# Substitutions in an antibody Fv directed at an XRE family regulator

The target was an XRE family transcriptional regulator from Bacilli.

Target sequence: MQYKLFALRKEQNMSQSEVASLLGITTKTYGLKERGESPFDSDEMFKLSRLFNRPMDEIFLPRSHRIGDKF

Starting Fv, numbered sequentially along each chain: VH: QVQLVQSGAEVKKPGSSVKVSCKASGGSFSRYIISWVRQAPGQGLEWMGGIVPLFGTANYAQKFQGRVTITADESTSTAYMELSSLRSEDTAVYYCARPLNPAIPGYFWGQGTLVTVSS VL: DIVMTQSPDSLAVSLGERATINCKSSQSLLDEDEGRDSLAWYQQKPGQPPKLLIYWTSSKLSGVPDRFSGSGSGTDFTLTISSLQAEDVAVYYCQQYYDPPLTFGQGTKVEIK

Co-folded model of the target and the binder:
């Protein structure tokens, strides 16, 4: 789960379909990426950094270790 | 409160190109998709493509890929749509449209630009 | 592409009577995070651009008369005009904004019988 991204999107009252449209990808694909089930590519990360006017580390987390994150 | 004002009607010959402008006012320009939609006489609405001015990149419907170019100029809050290799079936009213704000994702439309392609 | 199909193509209704327009999408329009379907309705009068009436299936834009309502979910949607007025003579379009390319229904012409 990209929790920082999710929070920024909700703060701006944007739907997944709206952000997906801005990135030029499907809503399903965006949902997978926001949930951390698929990575954002560098172009998408650049666009989201510009959209939210935030540096990358305020939007994205490294994809978690499934074992390491579940204590 | 958002207004989209388009350039005037044009008459073109087959094989030529047309470039229609869409000037936005009364709201943020850069963060919204500006879409182009056309309507042939007596026909329905057809989405051609759109641009997010903040990104400077456009997406196109497959039908228009290779013939349409959509651009934006942030300094003038103006989007452009250029359609090349015009044919008689490209005769239509061309609209620009965008969402009002994130809470209202439906489109608000410019007045339309009639483009007539005839020999 | 998501295909949007409206029915009927044209509709004649007496003043003050109910007009019902159906719209069907070729796939679900449900935004799972939002919990709402990405569907809008537009009214277009001759010589005018389309005007937004309804977004998120049932949310009315400010200033849209109470006689207009939207309903449905998933793939099946309805626009209802509960008591048709003379100024409601227009073509009505449904539109999905779930995935690009954004697509419209073919339109339904509403006339007074």
């Amino acid at each position: 789960m990209q929790y920082k991204l999710f929070a920024l999107r909700k703060e701006q009252n944007m739907s997944q379909s709206e952000v997906a449209s801005l990135l030029g990808i499907t809503t399903k694909t965006y949902g997978l990426k926001e949930r951390g089930e698929s990575p954002f590519d560098s172009d998408e990360m650049f666009k989201l950094s510009r959209l939210f006017n935030r540096p990358m580390d305020e939007i994205f987390l490294p994809r978690s270790h499934r074992i390491g994150d579940k204590f | 409160q958002v207004q989209l004002v388009q350039s005037g009607a044009e008459v073109k010959k087959p094989g030529s190109s047309v470039k229609v402008s869409c000037k936005a006012s009364g709201g943020s320009f850069s963060r919204y998709i500006i879409s182009w939609v056309r309507q042939a006489p007596g026909q329905g609405l057809e989405w051609m493509g759109g641009i997010v001015p903040l990104f400077g990149t456009a997406n196109y419907a497959q039908k228009f890929q290779g013939r349409v170019t959509i651009t934006a100029d942030e300094s003038t809050s103006t989007a452009y749509m250029e359609l090349s290799s015009l044919r008689s079936e490209d005769t239509a009213v061309y609209y620009c449209a965008r969402p009002l704000n994130p809470a209202i994702p439906g489109y608000f439309w410019g007045q339309g630009t009639l483009v007539t392609v005839s020999s | 592409d998501i295909v949007m199909t409206q029915s009927p193509d044209s509709l004649a209704v007496s003043l003050g009577e109910r007009a019902t327009i159906n719209c069907k999408s070729s796939q679900s329009l449900l935004d799972e995070d939002e919990g709402r379907d990405s569907l809008a309705w537009y009214q277009q009068k001759p010589g005018q651009p389309p005007k937004l009436l309804i977004y998120w299936t049932s949310s009315k834009l400010s200033g849209v008369p109470d006689r207009f309502s939207g309903s449905g979910s998933g793939t099946d949607f309805t626009l209802t005009i509960s008591s048709l007025q003379a100024e409601d003579v227009a073509v009505y379009y449904c539109q999905q904004y779930y995935d690009p390319p954004l697509t419209f229904g073919q339109g339904t012409k509403v006339e007074i019988k």

None of these binders was made or assayed, and all structures and binding effects are computed predictions.

## 1. VH F55W

The substitution VH F55W left predicted binding unchanged. In CDR-H2, the phenylalanine had rested against target L22 and K47, and the tryptophan lay against the same residues. This surface appeared to accept either aromatic ring without rewarding the larger one, so the starting design remained the parent sequence.

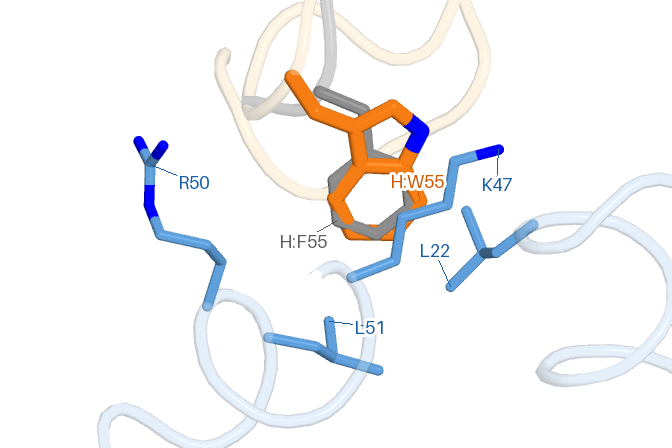
VH F55W beside target L22, K47, R50 and L51, with the old side chain gray, the new one orange and the target residues blue. Only one of the repeated predictions is pictured each time, with dashes for its possible hydrogen bonds; the text counts only contacts that most of the models share.

## 2. VL P100L

With VL P100L, predicted binding improved. The CDR-L3 proline had only grazed target I25, whereas leucine packed against target S21, and VH P102 gained contact with target M14. A longer nonpolar side chain probably reached the target helix more easily, although removing proline may also have relaxed the loop. This mutant became the parent sequence.

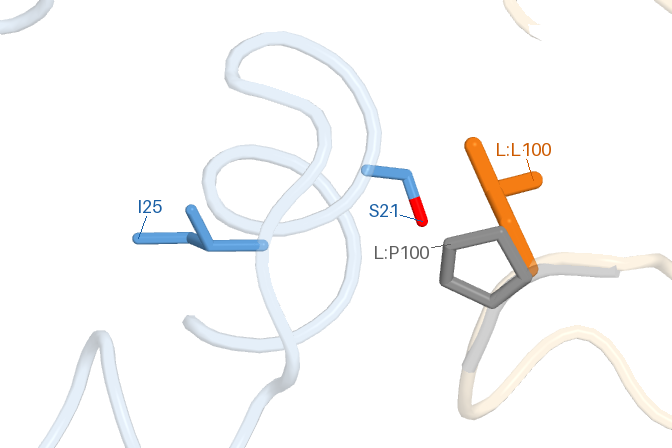
VL P100L with target S21 and I25.

## 3. VL D31N

VL D31N made predicted binding much weaker. The CDR-L1 aspartate had formed hydrogen bonds with the backbone of target Q16 and S17 and with the S17 side chain. The mutant could not be placed reliably on the target, leaving its contacts unknown. A carboxylate accepts hydrogen bonds through both oxygens and suits the exposed backbone amides at the start of a helix, which may explain why a neutral side chain of similar shape could not replace it.

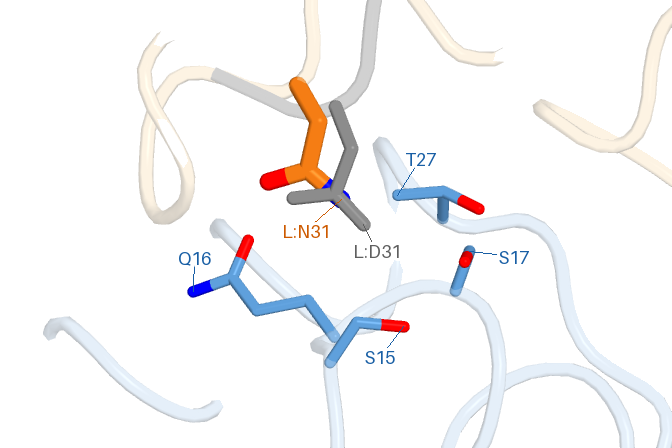
VL D31N with target S15, Q16, S17 and T27.

## 4. VH I33L/A103Q

The mutant VH I33L/A103Q showed stronger predicted binding. In CDR-H1, isoleucine had packed against target S21 and L22, while leucine merely brushed L22. In CDR-H3, glutamine turned alanine's marginal contact with target N13 into firm packing, though VH P102 drew back from target M14. The reach of glutamine may have outweighed these losses, but neither substitution was examined alone. Both were carried forward.

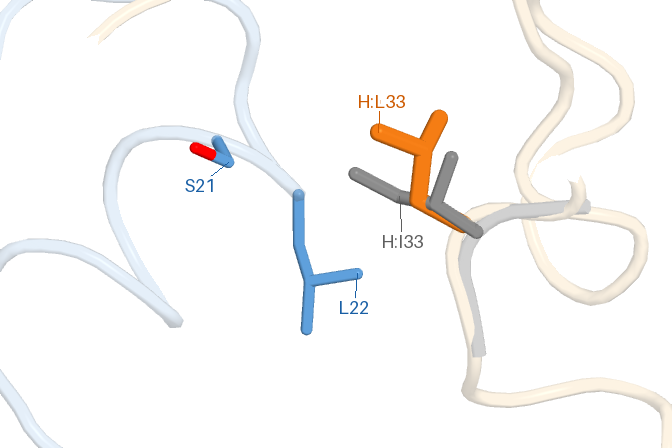
VH I33L with target S21 and L22.

## 5. VL S38V/L102F

For VL S38V/L102F, predicted binding was improved. Valine in CDR-L1 gave up the serine's hydrogen bond to target S17 and kept only a faint contact. In CDR-L3, phenylalanine settled against target S21, where leucine had made no lasting contact, and VL E34 gained packing against target S15. The added packing plausibly compensated for the lost bond, and the pair entered the parent sequence together.

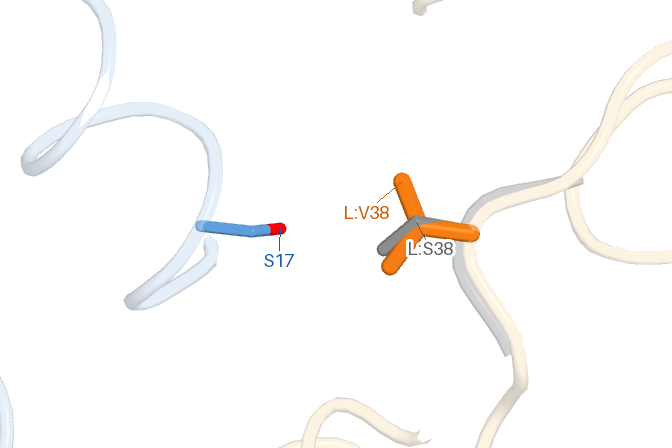
VL S38V with target S17.

## 6. VH L33T and VL Y98W

Combining VH L33T with VL Y98W greatly reduced predicted binding. Threonine, like leucine, hardly met target L22. The CDR-L3 tryptophan kept the tyrosine's packing and backbone hydrogen bond with target T27 and also pressed against target S17. However, VL D31 lost its hydrogen bonds to S17, and VH F55 lost the contact it made with target L51 in the parent sequence. The larger ring may have crowded the aspartate's site, though a cost from threonine could not be excluded.

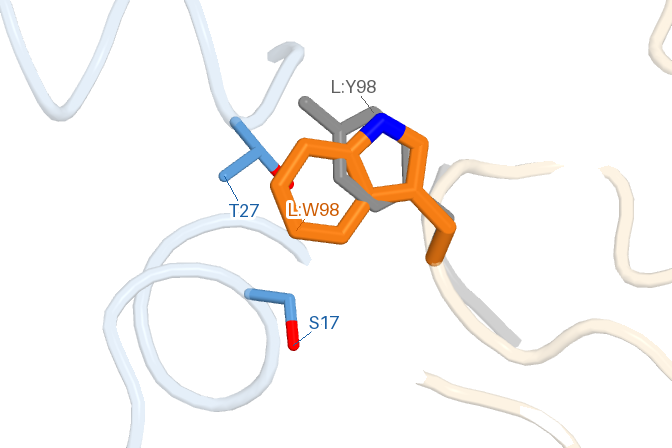
VL Y98W with target S17 and T27.

## 7. VH Y32L and VL Y98H/D99H

VH Y32L together with VL Y98H/D99H gave much weaker predicted binding. The CDR-H1 position stayed peripheral, with leucine skimming target E18 as well as L22. VL H98 preserved the tyrosine's contacts with target T27, and VL V38 moved closer to target S17. VL H99 still lay against target T26 but lacked the aspartate's hydrogen bonds to the backbone and side chain of T27. That loss was the most evident candidate cause, although it was not isolated.

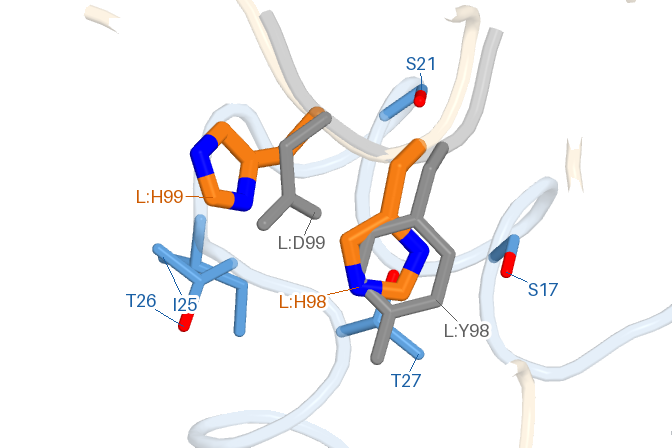
VL Y98H/D99H with target S17, S21, I25, T26 and T27.

## 8. VH L33I and VL D99E

When the reversion VH L33I was paired with VL D99E, predicted binding was reduced. Isoleucine regained packing against target S21, while VH F55 slipped away from target L51. Glutamate retained the negative charge and the contact with target T26, yet lost the hydrogen bonds to target T27. Its extra methylene probably put the carboxylate out of register, suggesting that charge alone was insufficient here.

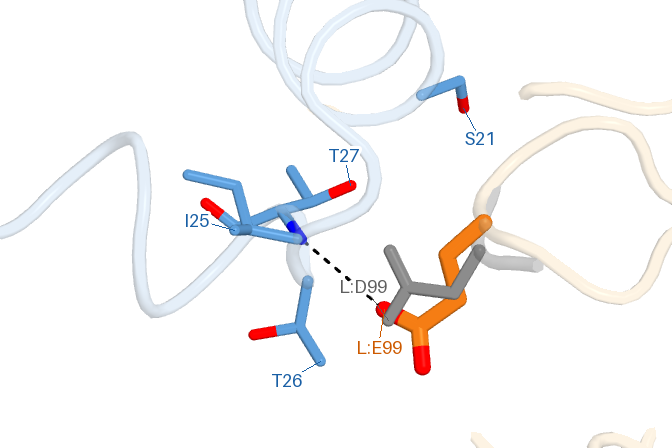
VL D99E with target S21, I25, T26 and T27.

## 9. VL D99R/F102Y

In the mutant VL D99R/F102Y, predicted binding was far weaker. The parent sequence had engaged target T26 and T27 through VL D99, and target S21 through VL F102, but no dependable arrangement emerged for the mutant. A long, positive arginine would be a poor substitute for a short hydrogen-bond acceptor, although the added tyrosine hydroxyl might also have interfered.

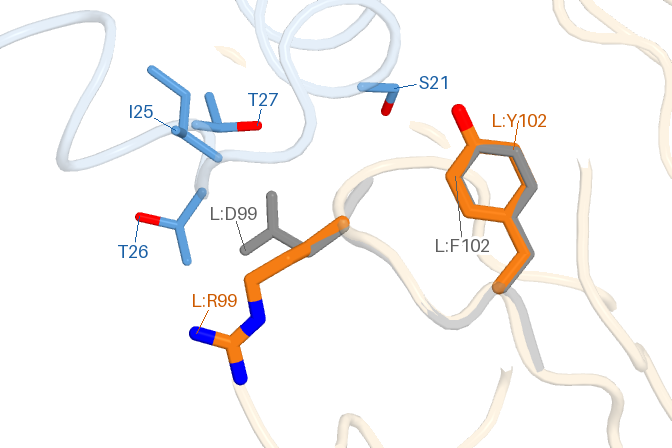
VL D99R/F102Y laid onto the pose of the parent sequence, with target S21, I25, T26 and T27.

## 10. VH T57S

VH T57S made no appreciable difference to predicted binding. Both threonine and serine sat at the fringe of the CDR-H2 contact, just reaching target K47. The threonine methyl group seemed to contribute little, and the parent sequence was retained.

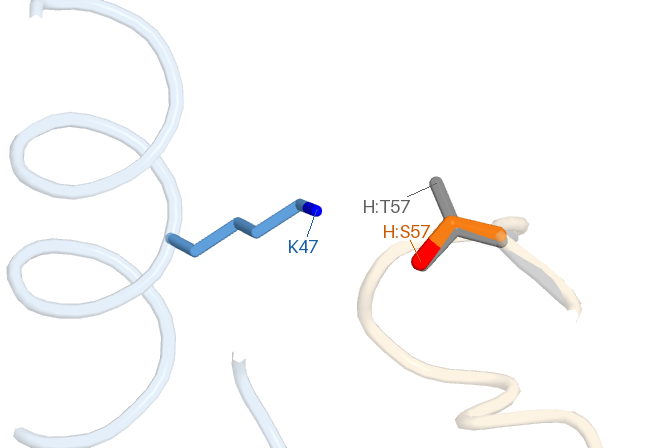
VH T57S with target K47.

## 11. VH F55E and VL V38T

With VH F55E and VL V38T, predicted binding was sharply reduced. Phenylalanine had covered target L22, K47 and L51. Glutamate kept the K47 contact and formed a salt bridge with target R50, but abandoned both leucines. VL T38, like valine, scarcely reached target S17. The likeliest reading was that a new charge pair could not repay the loss of hydrophobic packing.

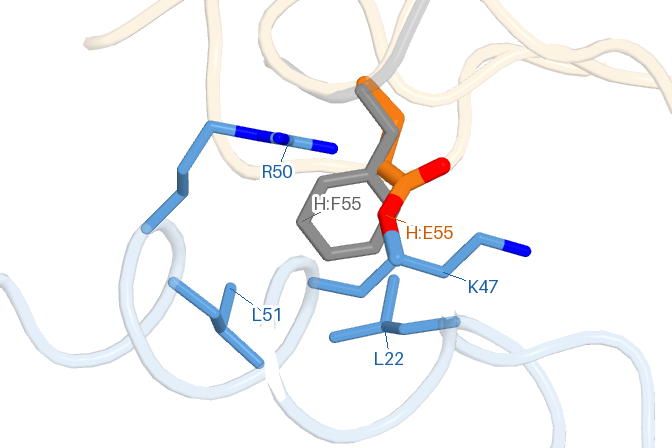
VH F55E with target L22, K47, R50 and L51.

## 12. VH R31P and VL L100F

The pairing of VH R31P and VL L100F left predicted binding much weaker. The CDR-H1 arginine had hydrogen-bonded to target Q12 and leaned on target L51, whereas proline only grazed target L22 and L51. VL F100 packed more closely than leucine against target S21 and G24, but VL F102 lost its hold on S21, as did VH F55 on L51. The missing hydrogen bond, a constrained loop and competition between the VL rings could each have contributed.

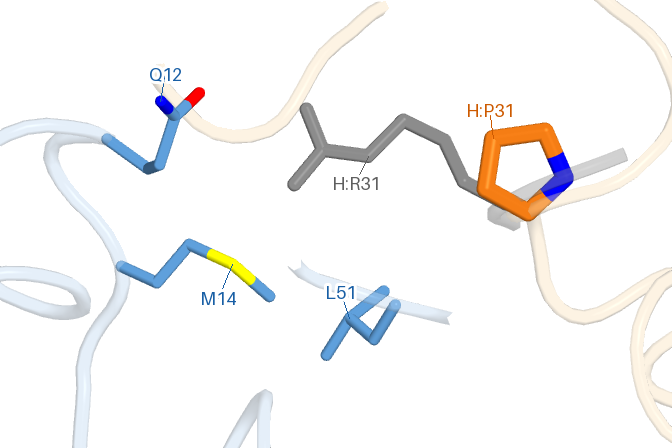
VH R31P with target Q12, M14 and L51.

## 13. VH P102I and VL D33W/D99L

Introducing VH P102I and VL D33W/D99L reduced predicted binding severely. The CDR-H3 proline had lightly touched target Q12, N13, M14 and E18, while VL D33 in CDR-L1 had formed salt bridges with target R9 and K10. The mutant's placement was too uncertain to assign contacts. Its hydrophobic side chains could presumably replace neither those salt bridges nor the hydrogen bonds from VL D99 to target T27.

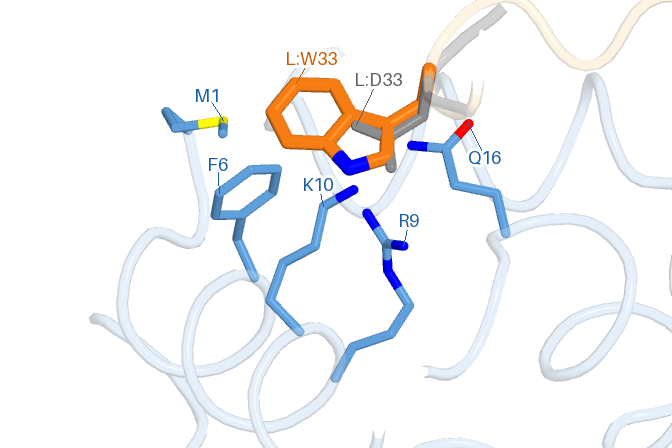
VL D33W laid onto the pose of the parent sequence, with target M1, F6, R9, K10 and Q16.

## 14. VL D33I/D99N

VL D33I/D99N yielded weaker predicted binding. Isoleucine kept the packing against target Q16 and removed a like charge near target E34, but forfeited the salt bridges to target R9 and K10. VL D31 also lost a hydrogen bond to target S17. Because asparagine preserved the aspartate's contacts with target T26 and T27, the penalty more probably arose at VL position 33.

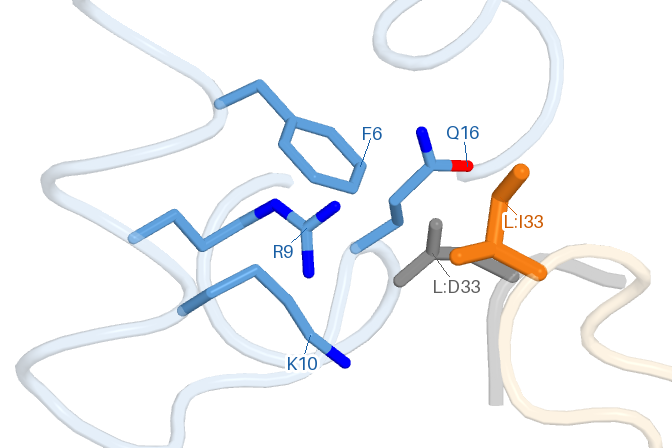
VL D33I with target F6, R9, K10 and Q16.

## 15. VL L29I/L61A/D99N

For VL L29I/L61A/D99N, predicted binding was stronger. Neither position 29 in CDR-L1 nor position 61 in CDR-L2 made sustained contact with the target, before or after substitution. Asparagine again packed against target T26 and hydrogen-bonded to target T27, while VH Q103 gained a hydrogen bond to the backbone of target N13. Contacts at the substituted sites did not explain the improvement, which may have been indirect. All three substitutions joined the parent sequence.

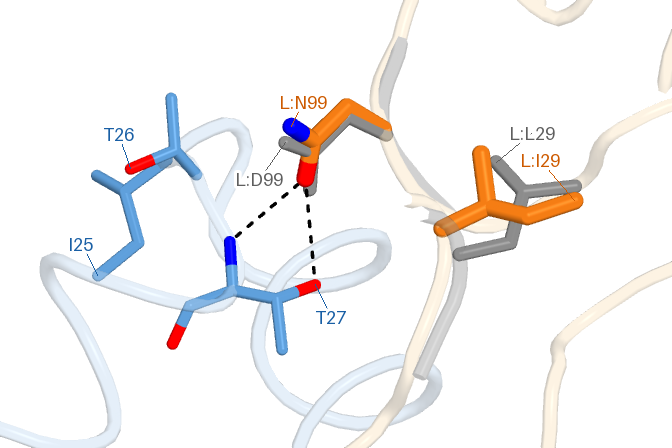
VL L29I/D99N with target I25, T26 and T27.

## 16. VH F29S/Q103L and VL T57A

VH F29S/Q103L with VL T57A left predicted binding essentially unchanged. VH position 29 in CDR-H1 and VL position 57 in CDR-L2 had no stable target contact in either form. Leucine still packed against target N13 but lost the glutamine's hydrogen bonds to target N13 and E18, and VL D31 lost its bond to the backbone of target Q16. These bonds were apparently dispensable, or offset in ways the contacts did not reveal. The mutant was not adopted.

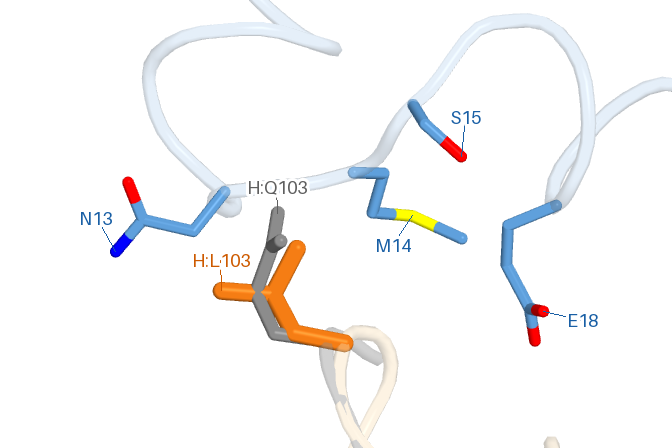
VH Q103L with target N13, M14, S15 and E18.

## The resulting design and the target's preferences

The best design was mutant 15, which carried VH I33L/A103Q and VL L29I/S38V/L61A/D99N/P100L/L102F. Its predicted binding was much stronger than that of the starting Fv, and its interface was modelled with confidence.

Final sequence: VH: QVQLVQSGAEVKKPGSSVKVSCKASGGSFSRYLISWVRQAPGQGLEWMGGIVPLFGTANYAQKFQGRVTITADESTSTAYMELSSLRSEDTAVYYCARPLNPQIPGYFWGQGTLVTVSS VL: DIVMTQSPDSLAVSLGERATINCKSSQSILDEDEGRDVLAWYQQKPGQPPKLLIYWTSSKASGVPDRFSGSGSGTDFTLTISSLQAEDVAVYYCQQYYNLPFTFGQGTKVEIK

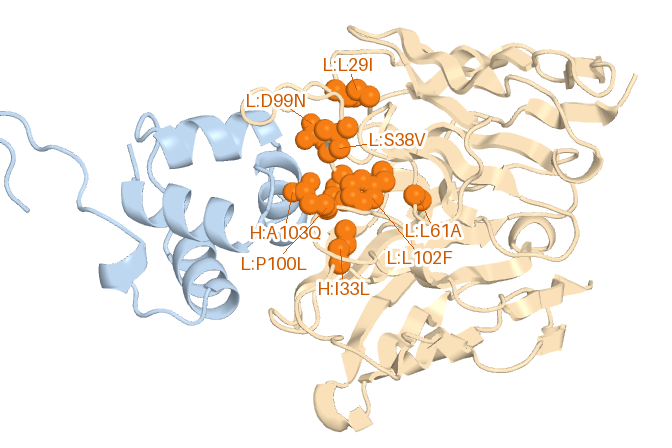
The whole final complex, with the target pale blue, the binder pale orange and the side chains that differ from the start as orange spheres.

In VL, the predictions favored short polar side chains at the main anchors: aspartate at 31 for target Q16 and S17, aspartate at 33 for target R9 and K10, and aspartate or asparagine at 99 for target T26 and T27. They also favored leucine at VL 100 and, in company with VL V38, phenylalanine at VL 102 against target S21. VL E34, W56 and Y98 supplied further contacts around target K10, S15 and T27.

In VH, the predictions favored an aromatic residue at 55 over the patch formed by target L22, K47 and L51, flanked by VH V52 and L54, with VH R31 bonding to target Q12. At VH 103, a side chain long enough to pack against target N13 seemed to matter more than its hydrogen bonds.

The predictions most directly disfavored asparagine at VL 31. Combined substitutions argued, less decisively, against hydrophobic residues at VL 33, longer or nonpolar residues at VL 99, added bulk at VL 98 or 100, glutamate at VH 55 and proline at VH 31. New contacts generally did not improve predicted binding when they came at the expense of the established anchors.